A binder at this site on a bacterial CHRD domain-containing protein faces a surface of mixed chemistry. Prolines, methionine and other nonpolar side chains, mostly on loops, lie among histidines, small polar residues and an arginine. Covering the nonpolar groups releases ordered water, but any polar group buried along with them needs a new partner to replace the water it loses.

Target sequence: MTVSLGQQNGSGESGSATLTKVGDRTKVVINLQSSSATAISQPAHIHKGSCAKLDPTPQYALTNVRVGKSTTTVNVKLDDLRKGSYAINVHKSMADLKTYVACGDIGSAKPSPSGGSGGYKY

The starting binder is a nanobody (VHH) with the sequence: EVQLQESGGGLVQAGGSLRLSCAASGRTSSILVMGWFRQAPGKEREFVAEIDFRNDDTYYADSVKGRFTISRDNAKNTVYLQMNSLKPEDTAVYYCAAYALTRGPVTYWGQGTQVTVSS

Modelled complex:
Amino acid sequence: MTVSLGQQNGSGESGSATLTKVGDRTKVVINLQSSSATAISQPAHIHKGSCAKLDPTPQYALTNVRVGKSTTTVNVKLDDLRKGSYAINVHKSMADLKTYVACGDIGSAKPSPSGGSGGYKY
Amino acid sequence: EVQLQESGGGLVQAGGSLRLSCAASGRTSSILVMGWFRQAPGKEREFVAEIDFRNDDTYYADSVKGRFTISRDNAKNTVYLQMNSLKPEDTAVYYCAAYALTRGPVTYWGQGTQVTVSS
């Protein structure tokens, strides 16, 4: 499956992630385009939630995005990522972990208030 | 907590070589990447090289490719930067960095070691 990665914080960085089933694991290949030639190594993770509402504690580490590319096989089933609410998030650099530069929602999960037990009206 | 100790800096003639070392101590099992940044006077800190502990892949800034080699001691959390064919523009304070993932992502920094390349 393909996840679109949209820019964050005016980064000028966007692209896609390809998620492929590998047995009970998932291969994640990130390809980013950047207008900056100096974006050399960018930490990346899978987080619970959506790009609009991320859990800041990562669930799965990905290899850093280097020269626009990251390839990782994570110990989680692709179907579980698709059924859940997860997002792929990329940080600016190891020197600036607080700035997000790209993010994309996995599957068709939509950002919504978490934890609702059915009766809540908003 | 991770602590980083750099060594190996100094003064060298252009065309010469230096070898920097960085030893990590403390909670080192959470380290995913180690590498080097440098900062020249009046400039921002810039990436030099890194090694990924998960797969031993290495990456370099374009300005140092072919001249610098990053490596590590397999049994220890120590990385090395072999700097060959040094140029005056390589003059900077070199900082060791360790990227770790614990409760969240964090980067640890060494105190820096001065490298001075005279023409």
């Amino acid at each position: 499956m393909t996840v679109s990665l949209g820019q964050q914080n005016g980064s000028g960085e966007s692209g896609s992630a390809t998620l492929t089933k590998v047995g009970d694991r998932t291969k994640v290949v990130i390809n980013l385009q950047s207008s900056s030639a100096t974006a050399i190594s960018q930490p990346a993770h899978i987080h619970k939630g959506s790009c609009a509402k991320l859990d800041p504690t990562p669930q799965y580490a990905l290899t850093n995005v280097r020269v626009g590319k990251s390839t990782t096989t994570v110990n989680v089933k692709l179907d579980d990522l698709r059924k859940g609410s997860y997002a792929i998030n990329v940080h600016k650099s190891m020197a600036d972990l607080k700035t997000y530069v790209a993010c994309g929602d996995i599957g068709s999960a939509k950002p919504s208030p978490s934890g609702g037990s059915g009766g809540y009206k908003y | 907590e991770v602590q980083l100790q750099e060594s190996g800096g100094g003064l060298v003639q252009a065309g010469g070589s230096l070898r920097l070392s960085c030893a990590a101590s403390g909670r080192t099992s959470s380290i995913l990447v180690m590498g080097w940044f440098r900062q020249a006077p009046g400039k921002e800190r810039e990436f030099v090289a890194e090694i990924d502990f998960r797969n031993d892949d290495t990456y370099y800034a374009d300005s140092v490719k072919g001249r610098f080699t990053i490596s590590r001691d397999n049994a220890k959390n120590t990385v090395y930067l072999q700097m060959n064919s040094l140029k005056p523009e390589d003059t900077a304070v070199y900082y060791c960095a360790a990227y770790a993932l614990t409760r969240g992502p964090v980067t640890y920094w060494g105190q820096g070691t001065q490298v001075t390349v005279s023409s």

Residues are numbered sequentially along each chain, rather than by an antibody scheme. All structures and effects on binding described here are computational predictions, not measurements. Each trial modifies the best design so far, called the reference, and is compared with it.

In the starting model, the binder's CDR2 faces the target's Ser41 and Arg66, while CDR3 lies across Pro43, His45, Pro58, Met94 and Leu97. CDR1 and framework residues add contacts with Ile40, Met94 and Ala95.

## Trial 1: E50L, Y59I and V106T

Combining E50L and Y59I in CDR2 with V106T in CDR3 is expected to hurt binding severely. The binder's Glu50 hydrogen-bonds to target Ser41 and forms a salt bridge with Arg66; leucine can do neither and instead touches Met94. Ile59 retains contact with Arg66 and reaches Ala39, while position 106 stays marginal. Arg66 also exchanges its salt bridge to binder Asp52 for one to Asp57. Losing the glutamate is a plausible cause, though the changes cannot be separated here.

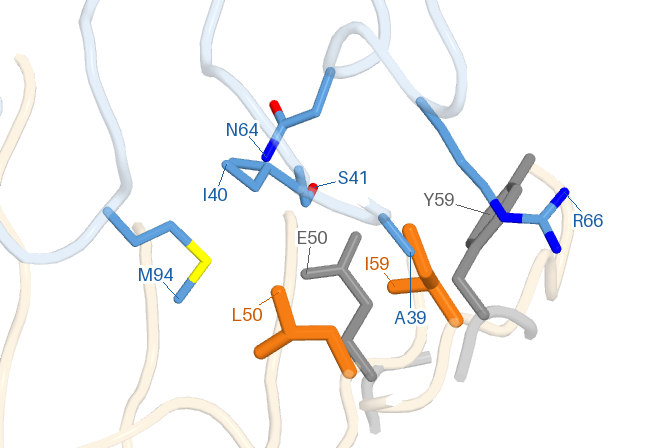
E50L and Y59I near Ser41, Arg66 and Met94, with old side chains in gray, new ones in orange and target residues in blue. In every panel, a dashed line is a polar contact in that particular model; only those that persist from model to model count as bonds in the text.

## Trial 2: V106Y

With V106Y alone, the design ranks about level with the reference, which is retained. Valine at this CDR3 position only grazes the target's Leu97, and the much larger tyrosine does no more. The ring apparently finds neither an obstacle nor a useful surface.

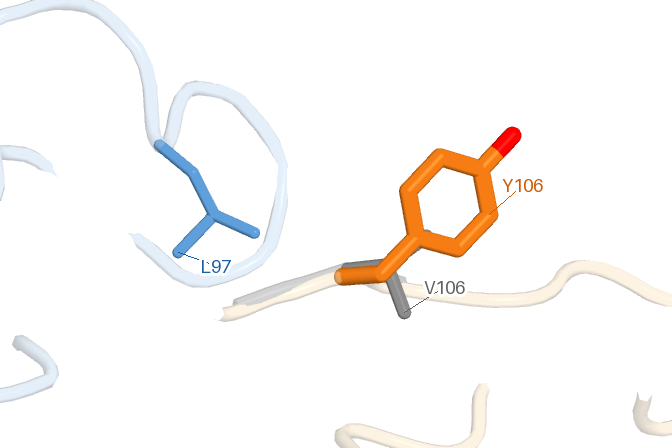
V106Y beside the target's Leu97.

## Trial 3: L32K, E50G and Y59T

The changes L32K, E50G and Y59T are expected to reduce affinity sharply. No reliable binding pose emerges, so the new contacts are unknown. In the reference, Leu32 of CDR1 only brushes target Ala61, whereas Glu50 and Tyr59 both engage Arg66. Glycine removes the carboxylate and threonine the aromatic ring, which may leave that arginine poorly accommodated.

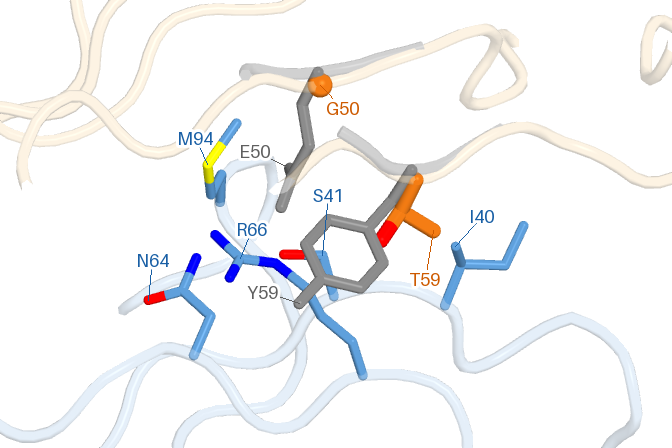
E50G and Y59T, with the variant laid onto the earlier design's pose, near Ile40, Ser41 and Arg66.

## Trial 4: T107K

The single change T107K ranks far worse. Thr107, in CDR3, hydrogen-bonds to the backbone of target Met94 and also rests against that residue. With lysine, the binder can no longer be placed with confidence. A long, charged side chain is probably ill suited to a position where a compact one fits closely against methionine.

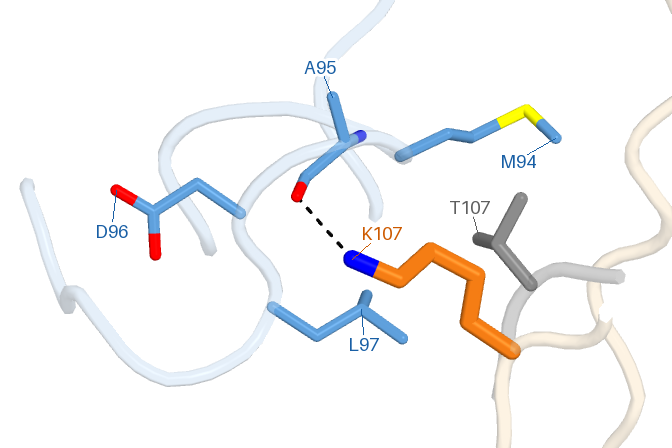
T107K near the target's Met94, Ala95, Asp96 and Leu97.

## Trial 5: G104L

G104L is expected to help binding. Glycine at this CDR3 position has no side chain and makes only a glancing contact with target Pro58, while leucine extends to lie against Thr57. The gain probably comes from covering more of this proline-flanked loop with nonpolar atoms. The variant becomes the reference.

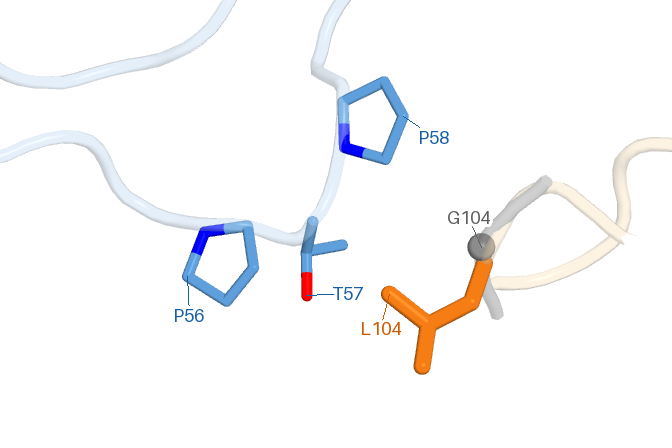
G104L alongside the target's Pro56, Thr57 and Pro58.

## Trial 6: V33Q, E50Q and Y99V

A large loss of affinity is predicted for V33Q, E50Q and Y99V together. Val33 in CDR1 contacts target Met94, and Tyr99 in CDR3 covers Pro43, Met94 and Leu97 while hydrogen-bonding to His45. The variant makes the first polar, shortens the second and removes the charge with which Glu50 pairs to Arg66. Any of these could matter, and the modelled pose is too uncertain to distinguish them.

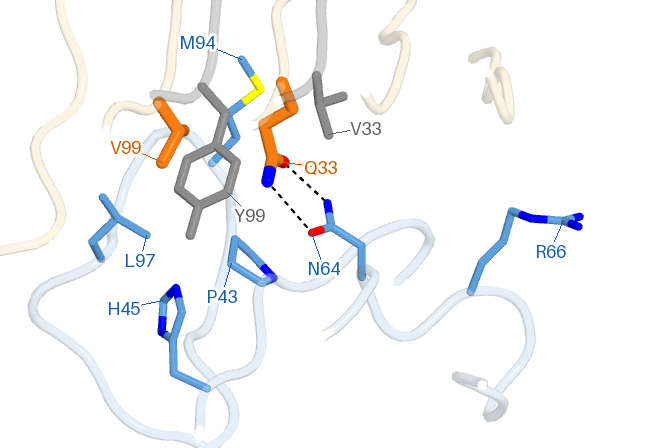
Y99V and V33Q near Pro43, His45, Met94 and Leu97 of the target.

## Trial 7: Y59D

Y59D ranks far below the reference. Tyr59 in CDR2 lies against target Arg66, and aspartate keeps that contact and adds a salt bridge, so the contacts alone do not explain the decline. One possibility is that another carboxylate near the binder's Glu50, Asp52 and Asp57 costs more in repulsion and lost hydration than the ion pair returns.

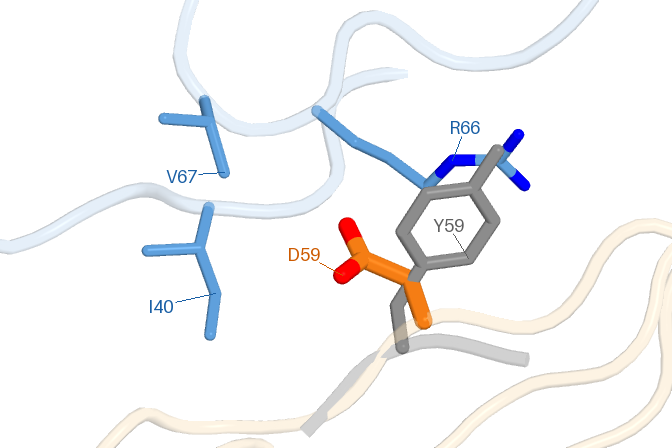
Y59D near the target's Ile40, Arg66 and Val67.

## Trial 8: Y59N

At the same position, Y59N is expected to leave affinity essentially unchanged, and tyrosine is kept. Asparagine maintains the contact with target Arg66 and adds a hydrogen bond to the backbone of Ile40. Because it resembles aspartate in size but is neutral, the preceding loss is more plausibly due to charge than to removal of the ring.

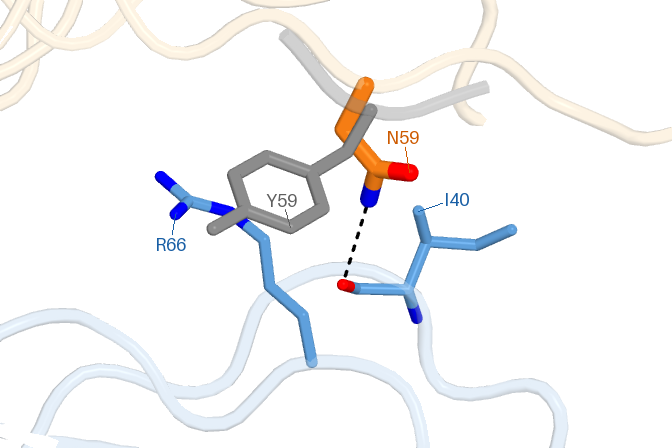
Y59N beside the target's Ile40 and Arg66.

## Trial 9: D52E

Lengthening a CDR2 side chain with D52E makes no appreciable difference to the ranking, and Asp52 stays. Both aspartate and glutamate form a salt bridge with target Arg66. The flexible side chains presumably absorb the extra methylene group without improving the pairing.

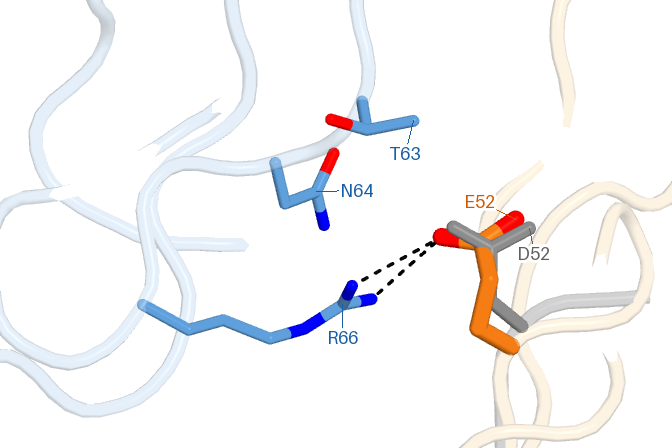
D52E near the target's Thr63, Asn64 and Arg66.

## Trial 10: E50Y

E50Y, made alone, is expected to reduce affinity greatly. Tyrosine still hydrogen-bonds to target Ser41 and sits against it, but the glutamate's salt bridge and close contact with Arg66 disappear. Satisfying the serine is therefore not enough. The result suggests that position 50 needs its negative charge, although the bulk of the ring may add to the penalty.

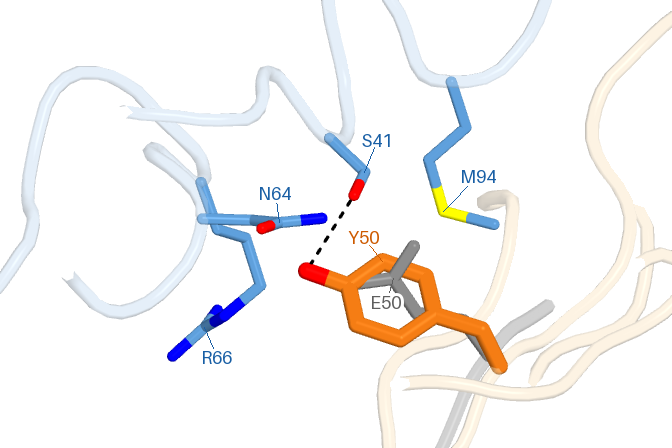
E50Y among the target's Ser41, Asn64, Arg66 and Met94.

## Trial 11: D52T

The D52T variant ranks about the same as the reference and is not adopted. Threonine replaces the salt bridge to target Arg66 with a hydrogen bond, and the binder's Asp57 takes up a salt bridge with that arginine. This substitution of partners may explain why the charge at position 52 appears dispensable.

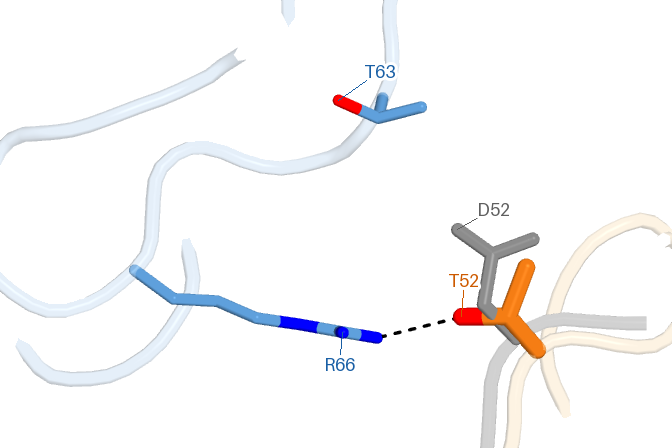
D52T near the target's Thr63 and Arg66.

## Trial 12: L32W, L101S and R103Q

Together, L32W in CDR1 and L101S and R103Q in CDR3 are expected to hurt binding. Trp32 makes fuller contact with target Ala61 than leucine does, and Gln103 remains as peripheral to Thr57 and Pro58 as arginine. Ser101 gains a hydrogen bond to His45 but gives up the leucine's contact with Pro58. Uncovering the proline is a reasonable explanation, though no variant isolates it.

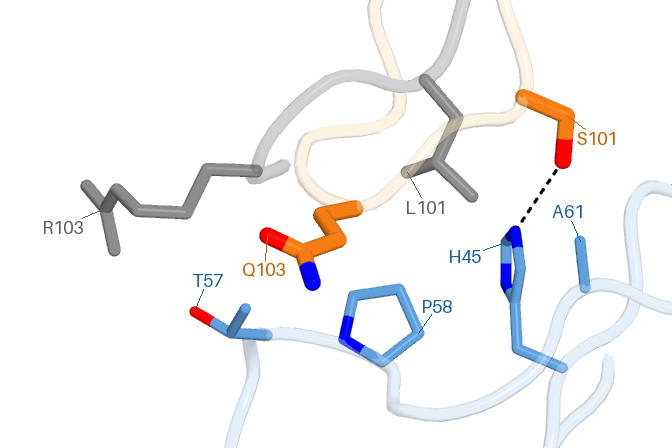
L101S and R103Q near the target's His45, Thr57, Pro58 and Ala61.

## Trial 13: T107S

The conservative change T107S ranks worse. Serine preserves the hydrogen bond to the backbone of target Met94 but, lacking threonine's methyl group, loses the nonpolar contact. Framework Phe37 also loses contact with Met94, and a new contact between binder Leu104 and target Pro56 does not compensate. Considered with the lysine variant, this suggests that position 107 benefits from both the hydroxyl and the compact, branched shape of threonine.

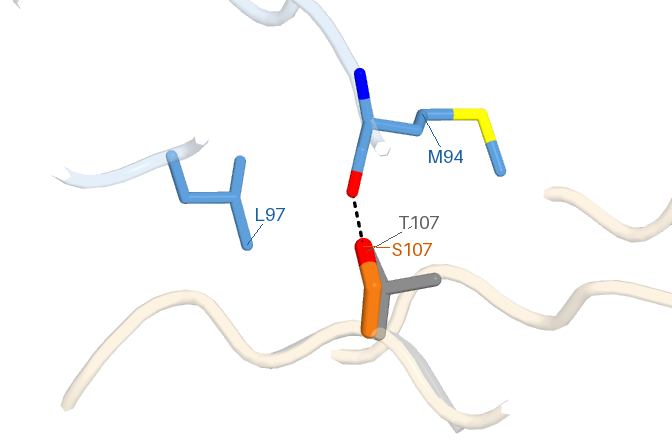
T107S next to the target's Met94 and Leu97.

## Trial 14: Y99L

Y99L is expected to enhance affinity and gives a new reference. Leucine covers target Pro43, Met94 and Leu97 as tyrosine does, but cannot hydrogen-bond to His45. Elsewhere, the binder's Leu104 gains contact with Pro56. Nonpolar coverage thus seems to matter more here than the hydrogen bond. The source of the gain is less clear, since the Pro56 contact also appears in the lower-ranked T107S variant.

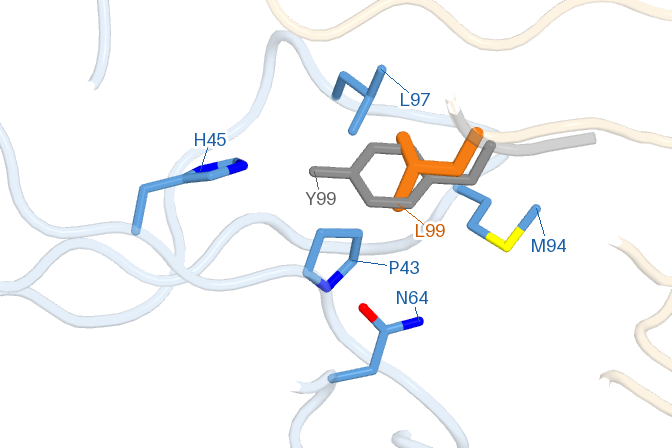
Y99L among the target's Pro43, His45, Met94 and Leu97.

## Trial 15: S30T

S30T is expected to have little effect on binding, and the reference stands. Neither serine nor threonine at this CDR1 position makes a persistent contact with the target, so the added methyl group has no evident surface to cover.

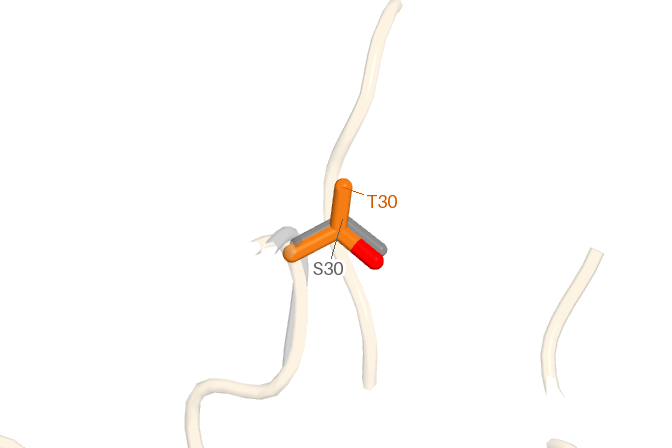
S30T, with no target residue close enough to be drawn.

## Trial 16: S30T, F53L and T102P

When S30T is joined by F53L in CDR2 and T102P in CDR3, the design ranks better, and all three are carried forward. None of these positions consistently touches the target before or after, although the binder's Pro105 gains contact with target Leu97. Proline at 102 might restrict CDR3 to a favorable shape, but this is conjecture. S30T is neutral alone, and the other changes are not tested separately.

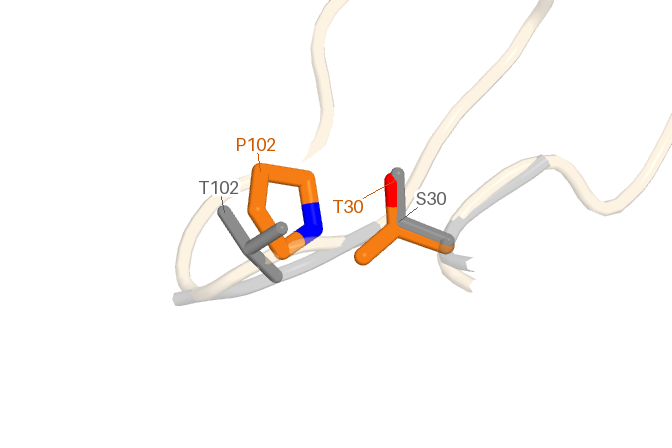
S30T and T102P, with no target residue near enough to be shown.

## Trial 17: E50I, D57N and L101Q

The combination of E50I, D57N and L101Q is expected to hurt binding badly, and it yields no dependable pose. Isoleucine cannot reproduce Glu50's bonds to target Ser41 and Arg66. Asn57 neutralizes a CDR2 residue at the fringe of Arg66, and Gln101 puts a polar amide where leucine covers Pro58. The outcome agrees with the other variants lacking Glu50, though all three changes may contribute.

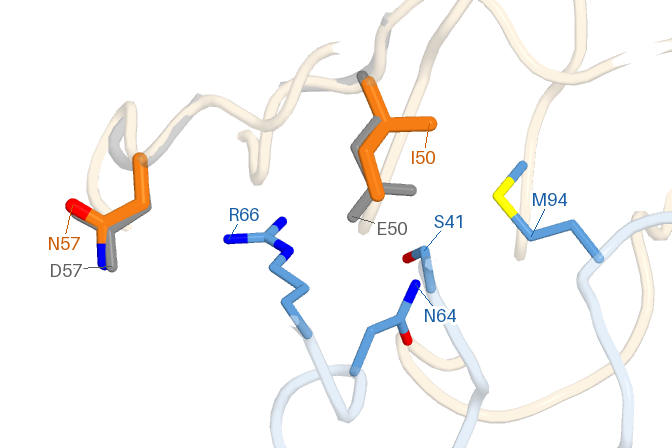
E50I and D57N, with the variant laid onto the earlier design's pose, near Ser41, Asn64 and Arg66.

## Trial 18: L99Y

Restoring tyrosine with L99Y leaves the ranking about where it is, so leucine remains. The hydrogen bond to target His45 returns, and the contacts with Pro43, Met94 and Leu97 persist. Leucine's earlier advantage is not reproduced in this background, which suggests that it depends on the surrounding sequence. In neither comparison does the hydrogen bond bring a net benefit.

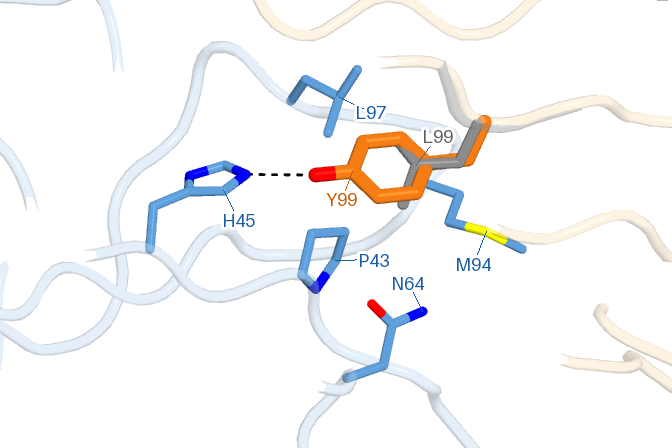
L99Y near the target's Pro43, His45, Met94 and Leu97.

## The resulting design and the requirements of the site

The best design overall is that of trial 16, which carries S30T, F53L, Y99L, T102P and G104L. It ranks far better than the starting nanobody, and its interface is predicted with confidence.

Final sequence: EVQLQESGGGLVQAGGSLRLSCAASGRTSTILVMGWFRQAPGKEREFVAEIDLRNDDTYYADSVKGRFTISRDNAKNTVYLQMNSLKPEDTAVYYCAALALPRLPVTYWGQGTQVTVSS

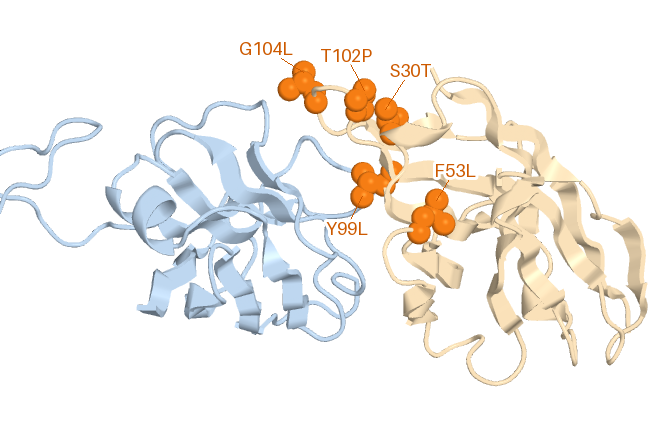
The whole final complex, with the target in pale blue, the binder in pale orange and side chains that differ from the start as orange spheres.

On the polar side of the site, the predictions favor glutamate at binder position 50, bridging the target's Ser41 and Arg66. Every variant lacking it ranks far worse, although only E50Y tests it alone. Nearby, position 52 accepts aspartate, glutamate or threonine, and position 59 suits neutral tyrosine or asparagine. Aspartate at 59 is best avoided despite its salt bridge.

Elsewhere, the predictions favor well-fitted nonpolar side chains. Leucine or tyrosine at binder position 99 covers the target's Pro43, Met94 and Leu97, while Leu101, Leu104 and Pro105 cover the Pro56–Pro58 loop. Binder Val33, Phe37, Phe47 and Trp109 complete the surface against Ile40, Met94 and Ala95, though their individual contributions are untested. Threonine at 107 supplies both a backbone hydrogen bond and a close fit to Met94, and is preferred to serine and especially to lysine. Positions 30 and 106 appear permissive.

Overall, the predictions favor preserving the Glu50 salt bridge and extending nonpolar coverage from CDR3, and they give no support to sacrificing that coverage for another hydrogen bond.